Researcher: The binder covers a surface of helices and loops, with a bit of strand, on a ribonuclease H family protein from Actinomycetes. The starting design is a 73-residue minibinder.

Target sequence: MIIVSTDGSCLRNPGGAIGWAWVNHHGPSASGGAGTGTNQIAELRAVLEAILAHPGSEPLLIESDSQYAIKCASEWISGWRRNGWRTSTGGAVRNVEIIKQIDRAINTRPGPVRFRWVRGHVGNYFNEQADT

Starting binder: SNNMSKTRVLVRFLKDDSFEVFVNGRLKESLSSDIIDYSRDASLEEKKKSVLELLEQIGFKKSYPYSFEEEEN

Structure prediction before any mutation:
Amino acid sequence: MIIVSTDGSCLRNPGGAIGWAWVNHHGPSASGGAGTGTNQIAELRAVLEAILAHPGSEPLLIESDSQYAIKCASEWISGWRRNGWRTSTGGAVRNVEIIKQIDRAINTRPGPVRFRWVRGHVGNYFNEQADT
Amino acid sequence: SNNMSKTRVLVRFLKDDSFEVFVNGRLKESLSSDIIDYSRDASLEEKKKSVLELLEQIGFKKSYPYSFEEEEN
């Protein structure tokens, strides 16, 4: 099993610069950013990048301290897929573009992707690494 | 037939900006503040609107009766 911790943040949320990172518990890591976004987009981007960076058939466990990202990717996404990515009034789901990318990344990956919400653990590790 | 099964939704805001969603008196969601991407200066009315938008996104009907309360000090 591959275990990857993810984190994202947005300066002056909403609208400020975003950063995202993932850390594989057995070594590899990556980070990136964009000039504008939201905390939610940053967290979803960290999840997407983590999945794309870990192709293959081995089970992948994604950890995040963002309940939003975890519920989007693991719980709410199936209902959205079934109803055509629309709200109950027919509008588009918030952040739907990146959520669809996550859905595609999960469903094209040979091995299963699982999600775990963790409180503060990923944030603490990431903050300590960023200070160096 | 009768309205005894009518859906009623209560949203309870907690002091840490998390919120709970009750459906007919049963807790259905306990959601952290990151679920709603509030501006720093969001009013209570703006928070209510944002929660309703989220609930609509995850399948709650606009026609349900909604009520709101805040955690007491």

Modeller: Every structure and binding outcome here is computed, not measured. The binder's third strand and following loop lie along target S66, Q67, Y68 and K71. Its helix meets target W76, W80, R94 and the T87 to T89 loop. The best design so far is our reference, and each mutant edits that binder.

Researcher: Binder S30 hydrogen-bonds through its backbone to target Q67, and D34 bonds to target S66 and the backbone of Q67 and Y68. Would S30P with D34T be a predicted upgrade?

Modeller: No, a downgrade. P30 makes no lasting contact, T34 only grazes Q67, and neighbouring hydrogen bonds go too. Proline lacks a backbone NH and threonine lacks aspartate's carboxylate, so either could be responsible.

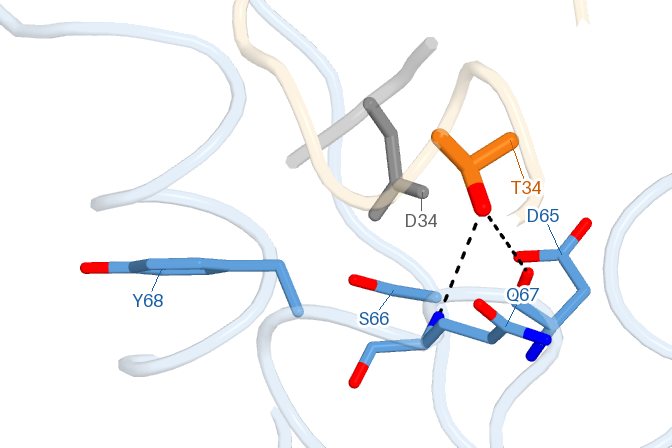
D34T beside target S66, Q67 and Y68, with the old side chain gray, the new one orange and the target's residues blue. These views use one predicted model apiece and draw its polar contacts as dashes; the text follows the consensus of the predictions, so the two can differ.

Researcher: Binder Y38 brushes target N13, while E56 in the helix lies against target T87 and T89 and bonds to S88 and T89. Does predicted binding rise after Y38S and E56D?

Modeller: Yes, it rises, and this becomes the reference. S38 has no stable contact. D56 adds hydrogen bonds to T87 and the loop's backbone, and binder G59 now bonds to S88. The shorter acid probably fits this loop better, though the edits aren't separated.

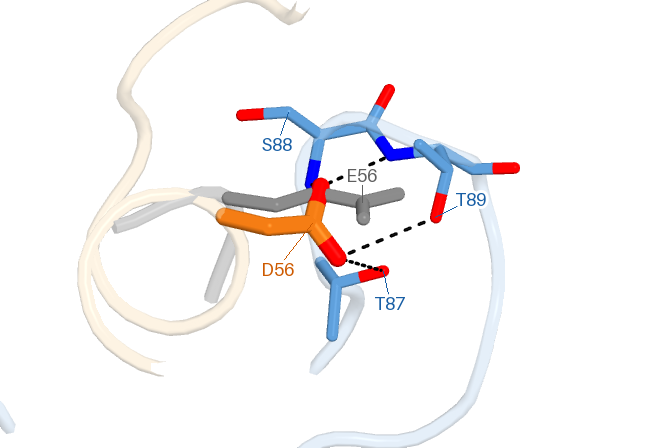
E56D with target T87, S88 and T89.

Researcher: Further along that helix, I58 rests against target W76. Will D56N with I58V let the modelled binder engage more strongly?

Modeller: No, about as strongly, so the reference stays. N56 keeps bonds to target T87 and S88 but loses T89, while V58 touches both W76 and W80. Both edits may be tolerated, or they may offset each other.

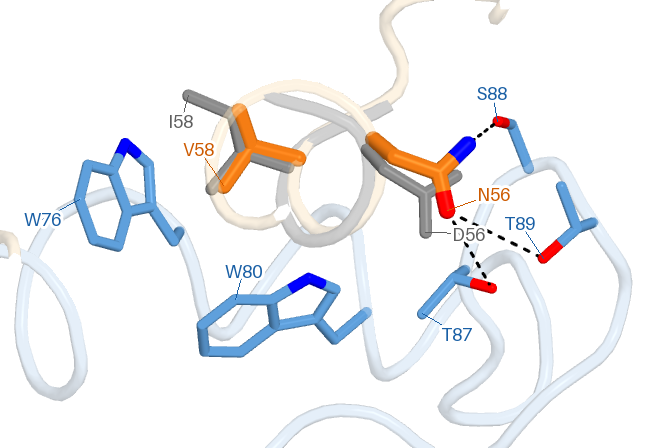
D56N and I58V with target W76, W80 and T87 to T89.

Researcher: At the same loop and tryptophan contacts, could D56E with I58F weaken the predicted interaction?

Modeller: Yes, it likely weakens it greatly. E56 lacks the side-chain bonds to the target loop. F58 reaches W76 and W80, but binder L54 loses W76. Either longer side chain might disturb how the helix sits.

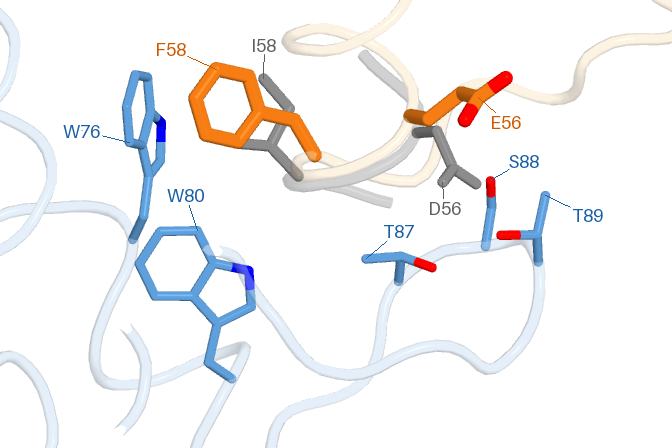
D56E and I58F with target W76, W80 and T87 to T89.

Researcher: On the strand, L31 leans against target K71, and in the following loop D37 bonds to target N13. How would you classify L31I with D37I for predicted affinity?

Modeller: Strongly detrimental. I31 touches K71 and W76, but I37 has no consistent partner, and binder S30 loses its bond to Q67. Branching next to the backbone at 31 or losing the polar group at 37 could explain it.

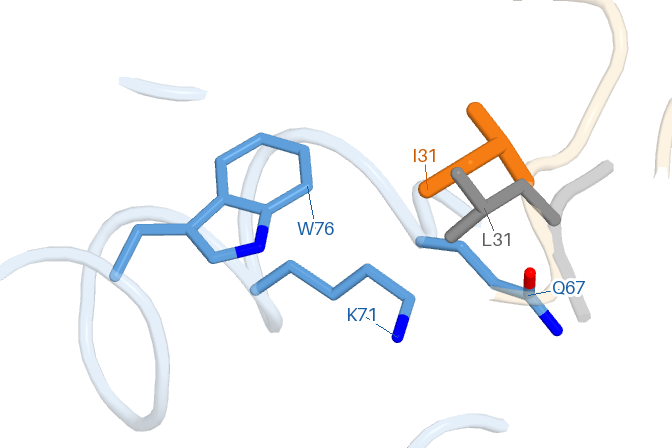
L31I with target Q67, K71 and W76.

Researcher: Suppose only that leucine against K71 changes, to give L31T. Is that an upgrade in the predictions?

Modeller: No, a large downgrade. T31 still touches K71, but binder S30 loses Q67 and D34 loses the target's Y68 backbone. A small, polar residue probably covers the lysine's hydrocarbon stem too poorly to steady the strand.

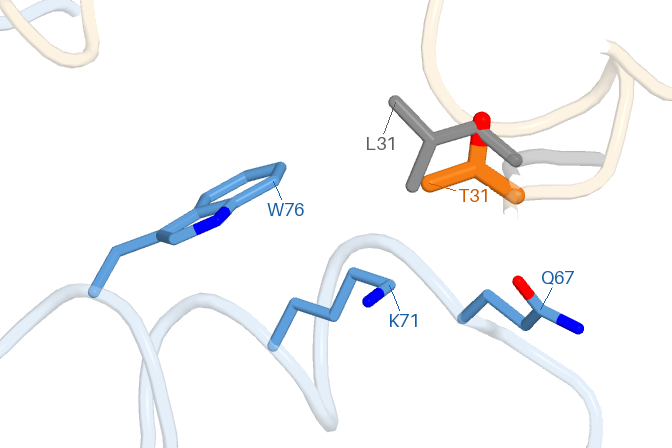
L31T with target Q67, K71 and W76.

Researcher: Does computed binding rise if the same leucine is replaced through L31R?

Modeller: No, it falls sharply. R31 leaves K71 and just brushes Q67, while binder S30 and S32 each lose a bond to Q67. A positive charge is plausibly unwelcome beside the target's lysine.

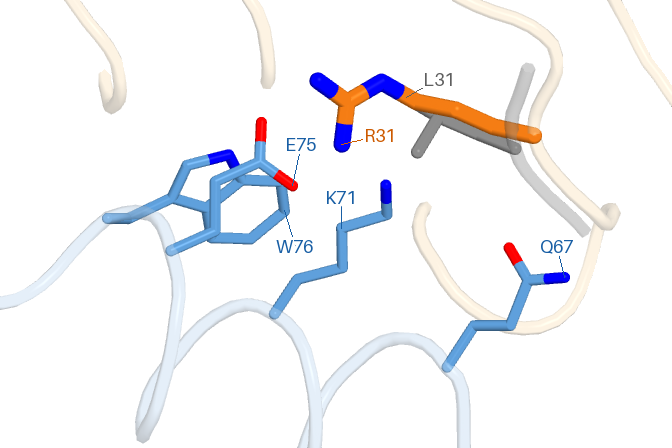
L31R with target Q67, K71, E75 and W76.

Researcher: In the binder's loop, I35 nestles against target Q67, Y68 and W76, and its backbone bonds to Q40. Will I35A give stronger predicted engagement?

Modeller: No, about the same. A35 only skims Q40 and Y68, and some nearby bonds to Q67 vanish, but binder L31 now reaches W76. That may compensate, and isoleucine's full bulk seems dispensable.

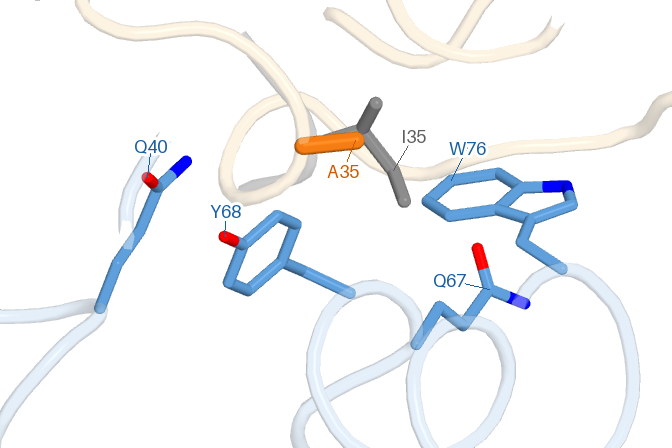
I35A with target Q40, Q67, Y68 and W76.

Researcher: Returning to I58 and its contact with target W76, could I58Y weaken the modelled interaction?

Modeller: Yes, it likely weakens it considerably. Y58 still touches W76, but binder I35 loses Q67 and D56 shifts against the target loop. Alongside the mutant containing I58F, this suggests too little room for an aromatic ring.

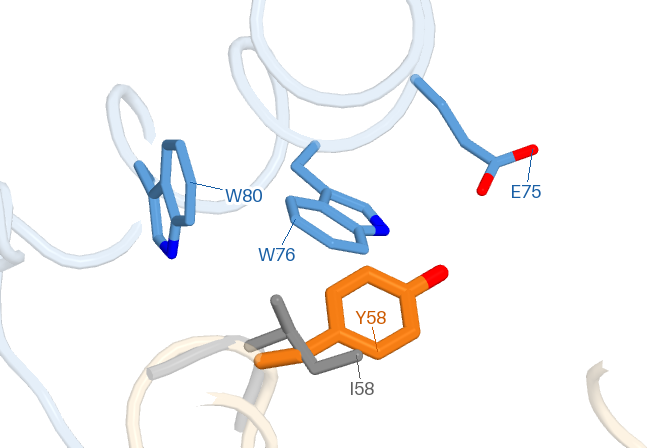
I58Y with target E75, W76 and W80.

Researcher: L31T with D34Y changes both the K71 contact and the bonds to target S66, Q67 and Y68. Is the predicted effect enhancing, neutral or detrimental?

Modeller: Severely detrimental. No reliable bound arrangement emerges, so I can't describe new contacts. L31T is already very unfavorable alone, which leaves the tyrosine's share unknown.

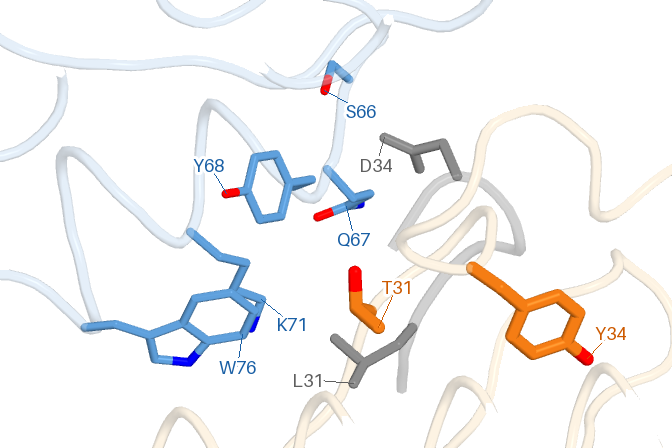
D34Y and L31T with target S66, Q67, Y68, K71 and W76.

Researcher: Take I35 again, against target Q67, Y68 and W76. Would I35V be an expected upgrade?

Modeller: Yes, an upgrade, and it becomes the reference. V35 keeps those side-chain contacts, though not the backbone bond to Q40. Binder L31 gains W76, and D34 settles against Q67. Valine may leave its neighbours room while preserving packing that alanine gives up.

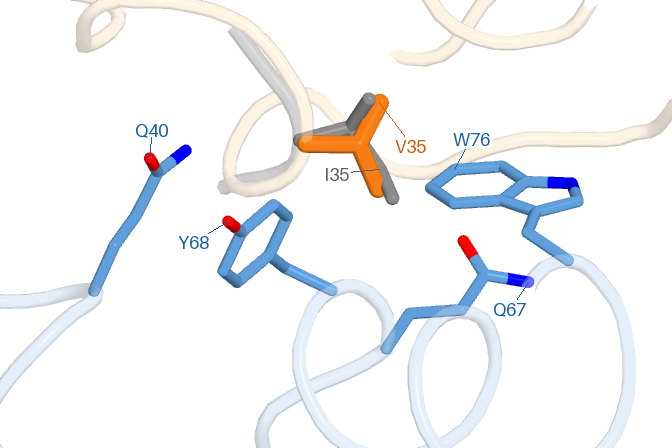
I35V with target Q40, Q67, Y68 and W76.

Researcher: Q57, in the helix, lies against target T87 and R94 and hydrogen-bonds to W80 and the R94 backbone. Does predicted binding rise with Q57W?

Modeller: No, it falls steeply. W57 keeps most of those contacts but loses the bond to R94's backbone, and binder G59 loses S88. The large ring probably fits poorly where a slender polar side chain can bond.

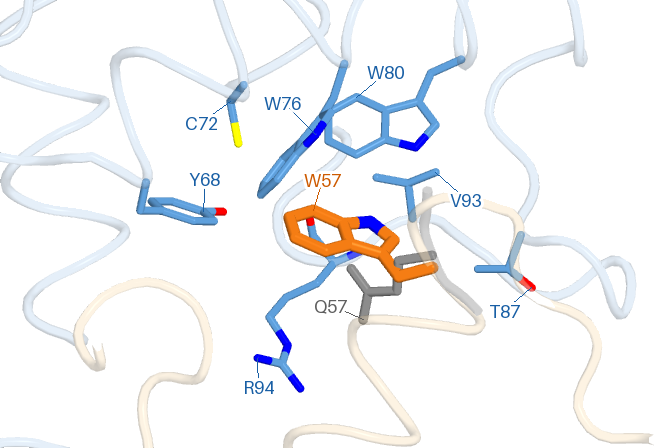
Q57W with target W76, W80, T87, V93 and R94.

Researcher: Binder S30 meets target Q67 only through its backbone. Will S30E make the modelled binder engage more strongly?

Modeller: No, about as strongly, so it isn't kept. E30 preserves the backbone bond, although binder L31 slips off W76. The side chain at 30 apparently contributes little to the interface.

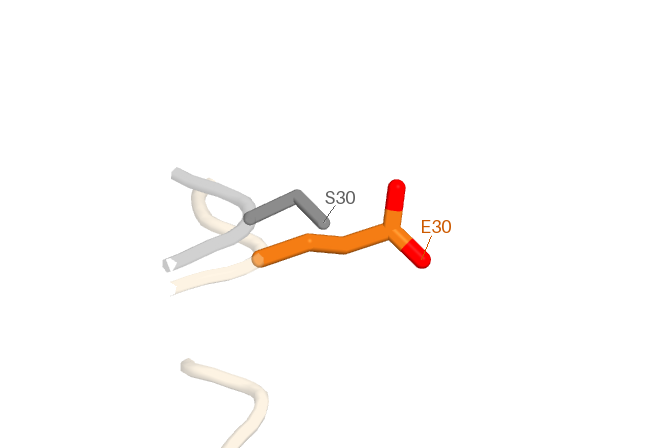
S30E, with no target residue near enough to be drawn.

Researcher: In the reference, L31 touches both target K71 and W76. Could L31Q weaken predicted binding?

Modeller: Yes, likely by a wide margin. Q31 keeps K71 but not W76, and binder S30 loses Q67. As with threonine and arginine, a polar group seems a poor substitute for leucine's hydrophobic surface.

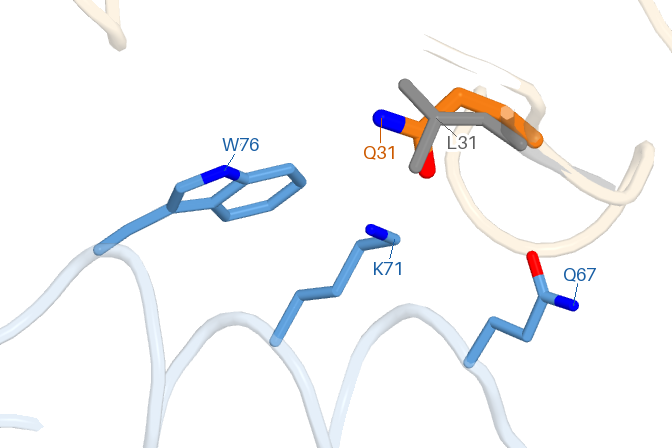
L31Q with target Q67, K71 and W76.

Researcher: Binder D34 bonds to target Q40 and S66 through Y68, and D56 to T87 through T89. How do you classify D34A with D56T for computed affinity?

Modeller: Highly detrimental. A34 merely grazes Q40, and T56 hydrogen-bonds only through its backbone, to S88. Losing the carboxylate bonds at both sites probably matters, but I can't divide the cost between them.

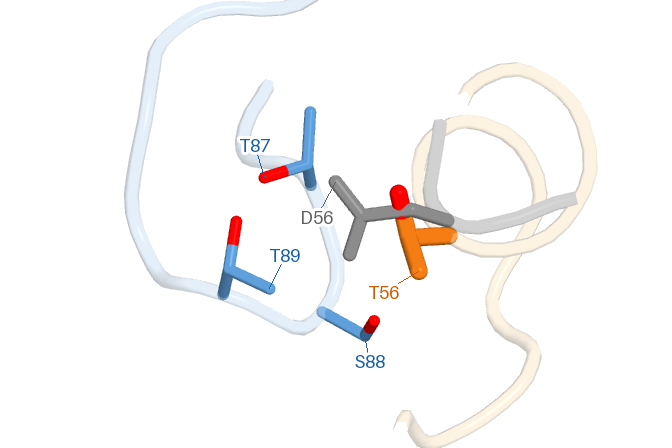
D56T with target T87, S88 and T89.

Researcher: Suppose S30E and L31F go in together, at the backbone bond to target Q67 and the contact with K71 and W76. Is that a predicted upgrade?

Modeller: Yes, an upgrade, and both edits enter the reference. E30 and F31 keep the same partners, while binder V35 loses W76. Since S30E alone is a wash, phenylalanine is the likelier cause. The contacts don't explain the gain, but a broader nonpolar face may cover K71 and W76 better.

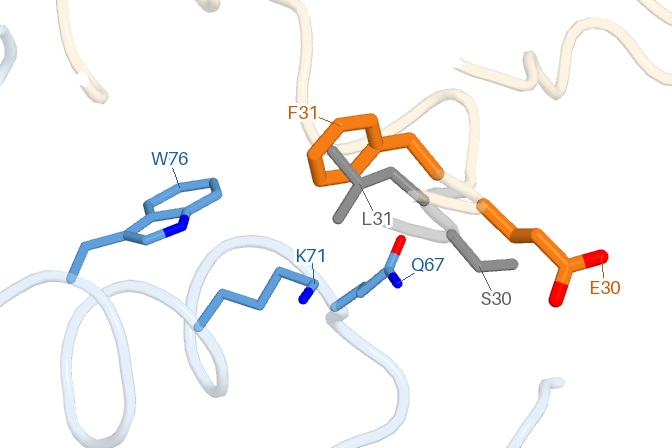
L31F and S30E with target Q67, K71 and W76.

Researcher: Q57 still touches target W80, T87 and R94. Does expected binding rise after Q57E?

Modeller: No, it stays flat, and the reference stands. E57 forms a salt bridge with R94, but binder D37 loses its own bridge to that arginine. One charge pair probably just replaces another.

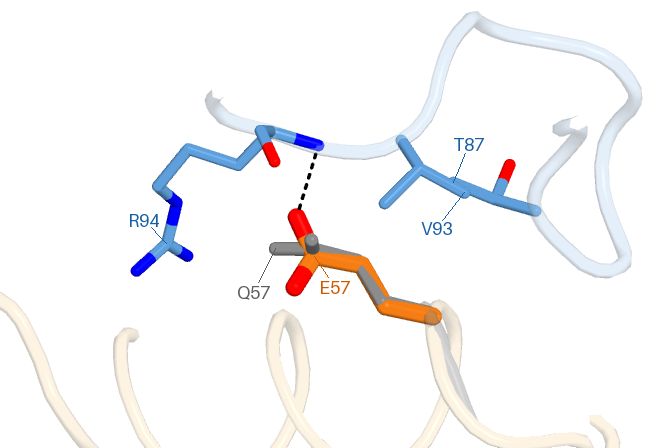
Q57E with target T87, V93 and R94.

Researcher: Which design comes out best overall?

Modeller: The one carrying S30E, L31F, I35V, Y38S and E56D. It is predicted to bind far better than the start, with a confidently modelled interface.

Final binder: SNNMSKTRVLVRFLKDDSFEVFVNGRLKEEFSSDVIDSSRDASLEEKKKSVLELLDQIGFKKSYPYSFEEEEN

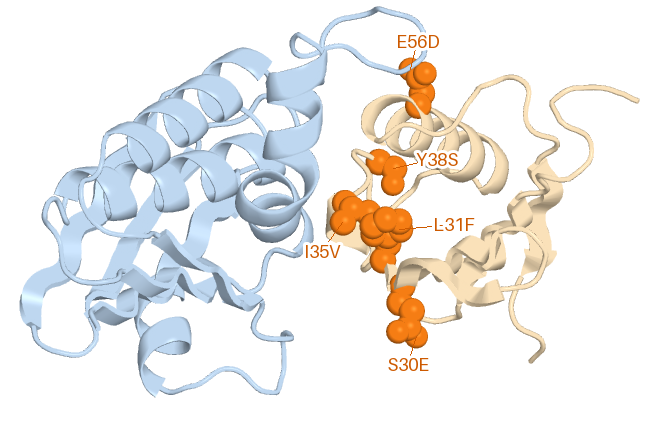
The final complex, with the target pale blue, the binder pale orange and side chains that differ from the start as orange spheres.

Researcher: What does this target want from a binder?

Modeller: The predictions favor hydrophobic contacts around target W76, flanked by hydrogen bonds. Binder position 31 does best with phenylalanine against K71 and W76, and poorly with polar or positive residues. Position 35 suits a compact valine against Q67 and Y68, and 58 suits a modest aliphatic side chain rather than a ring.

They also favor aspartate at 34, bonding to target S66 and the adjoining backbone, and at 56, holding the T87 to T89 loop, where asparagine may serve too. Evidence for both comes from paired edits. Position 57 accepts glutamine or glutamate beside target R94, but tryptophan is best avoided. Position 30 takes serine or glutamate, and since its backbone bonds to target Q67, proline is a risk.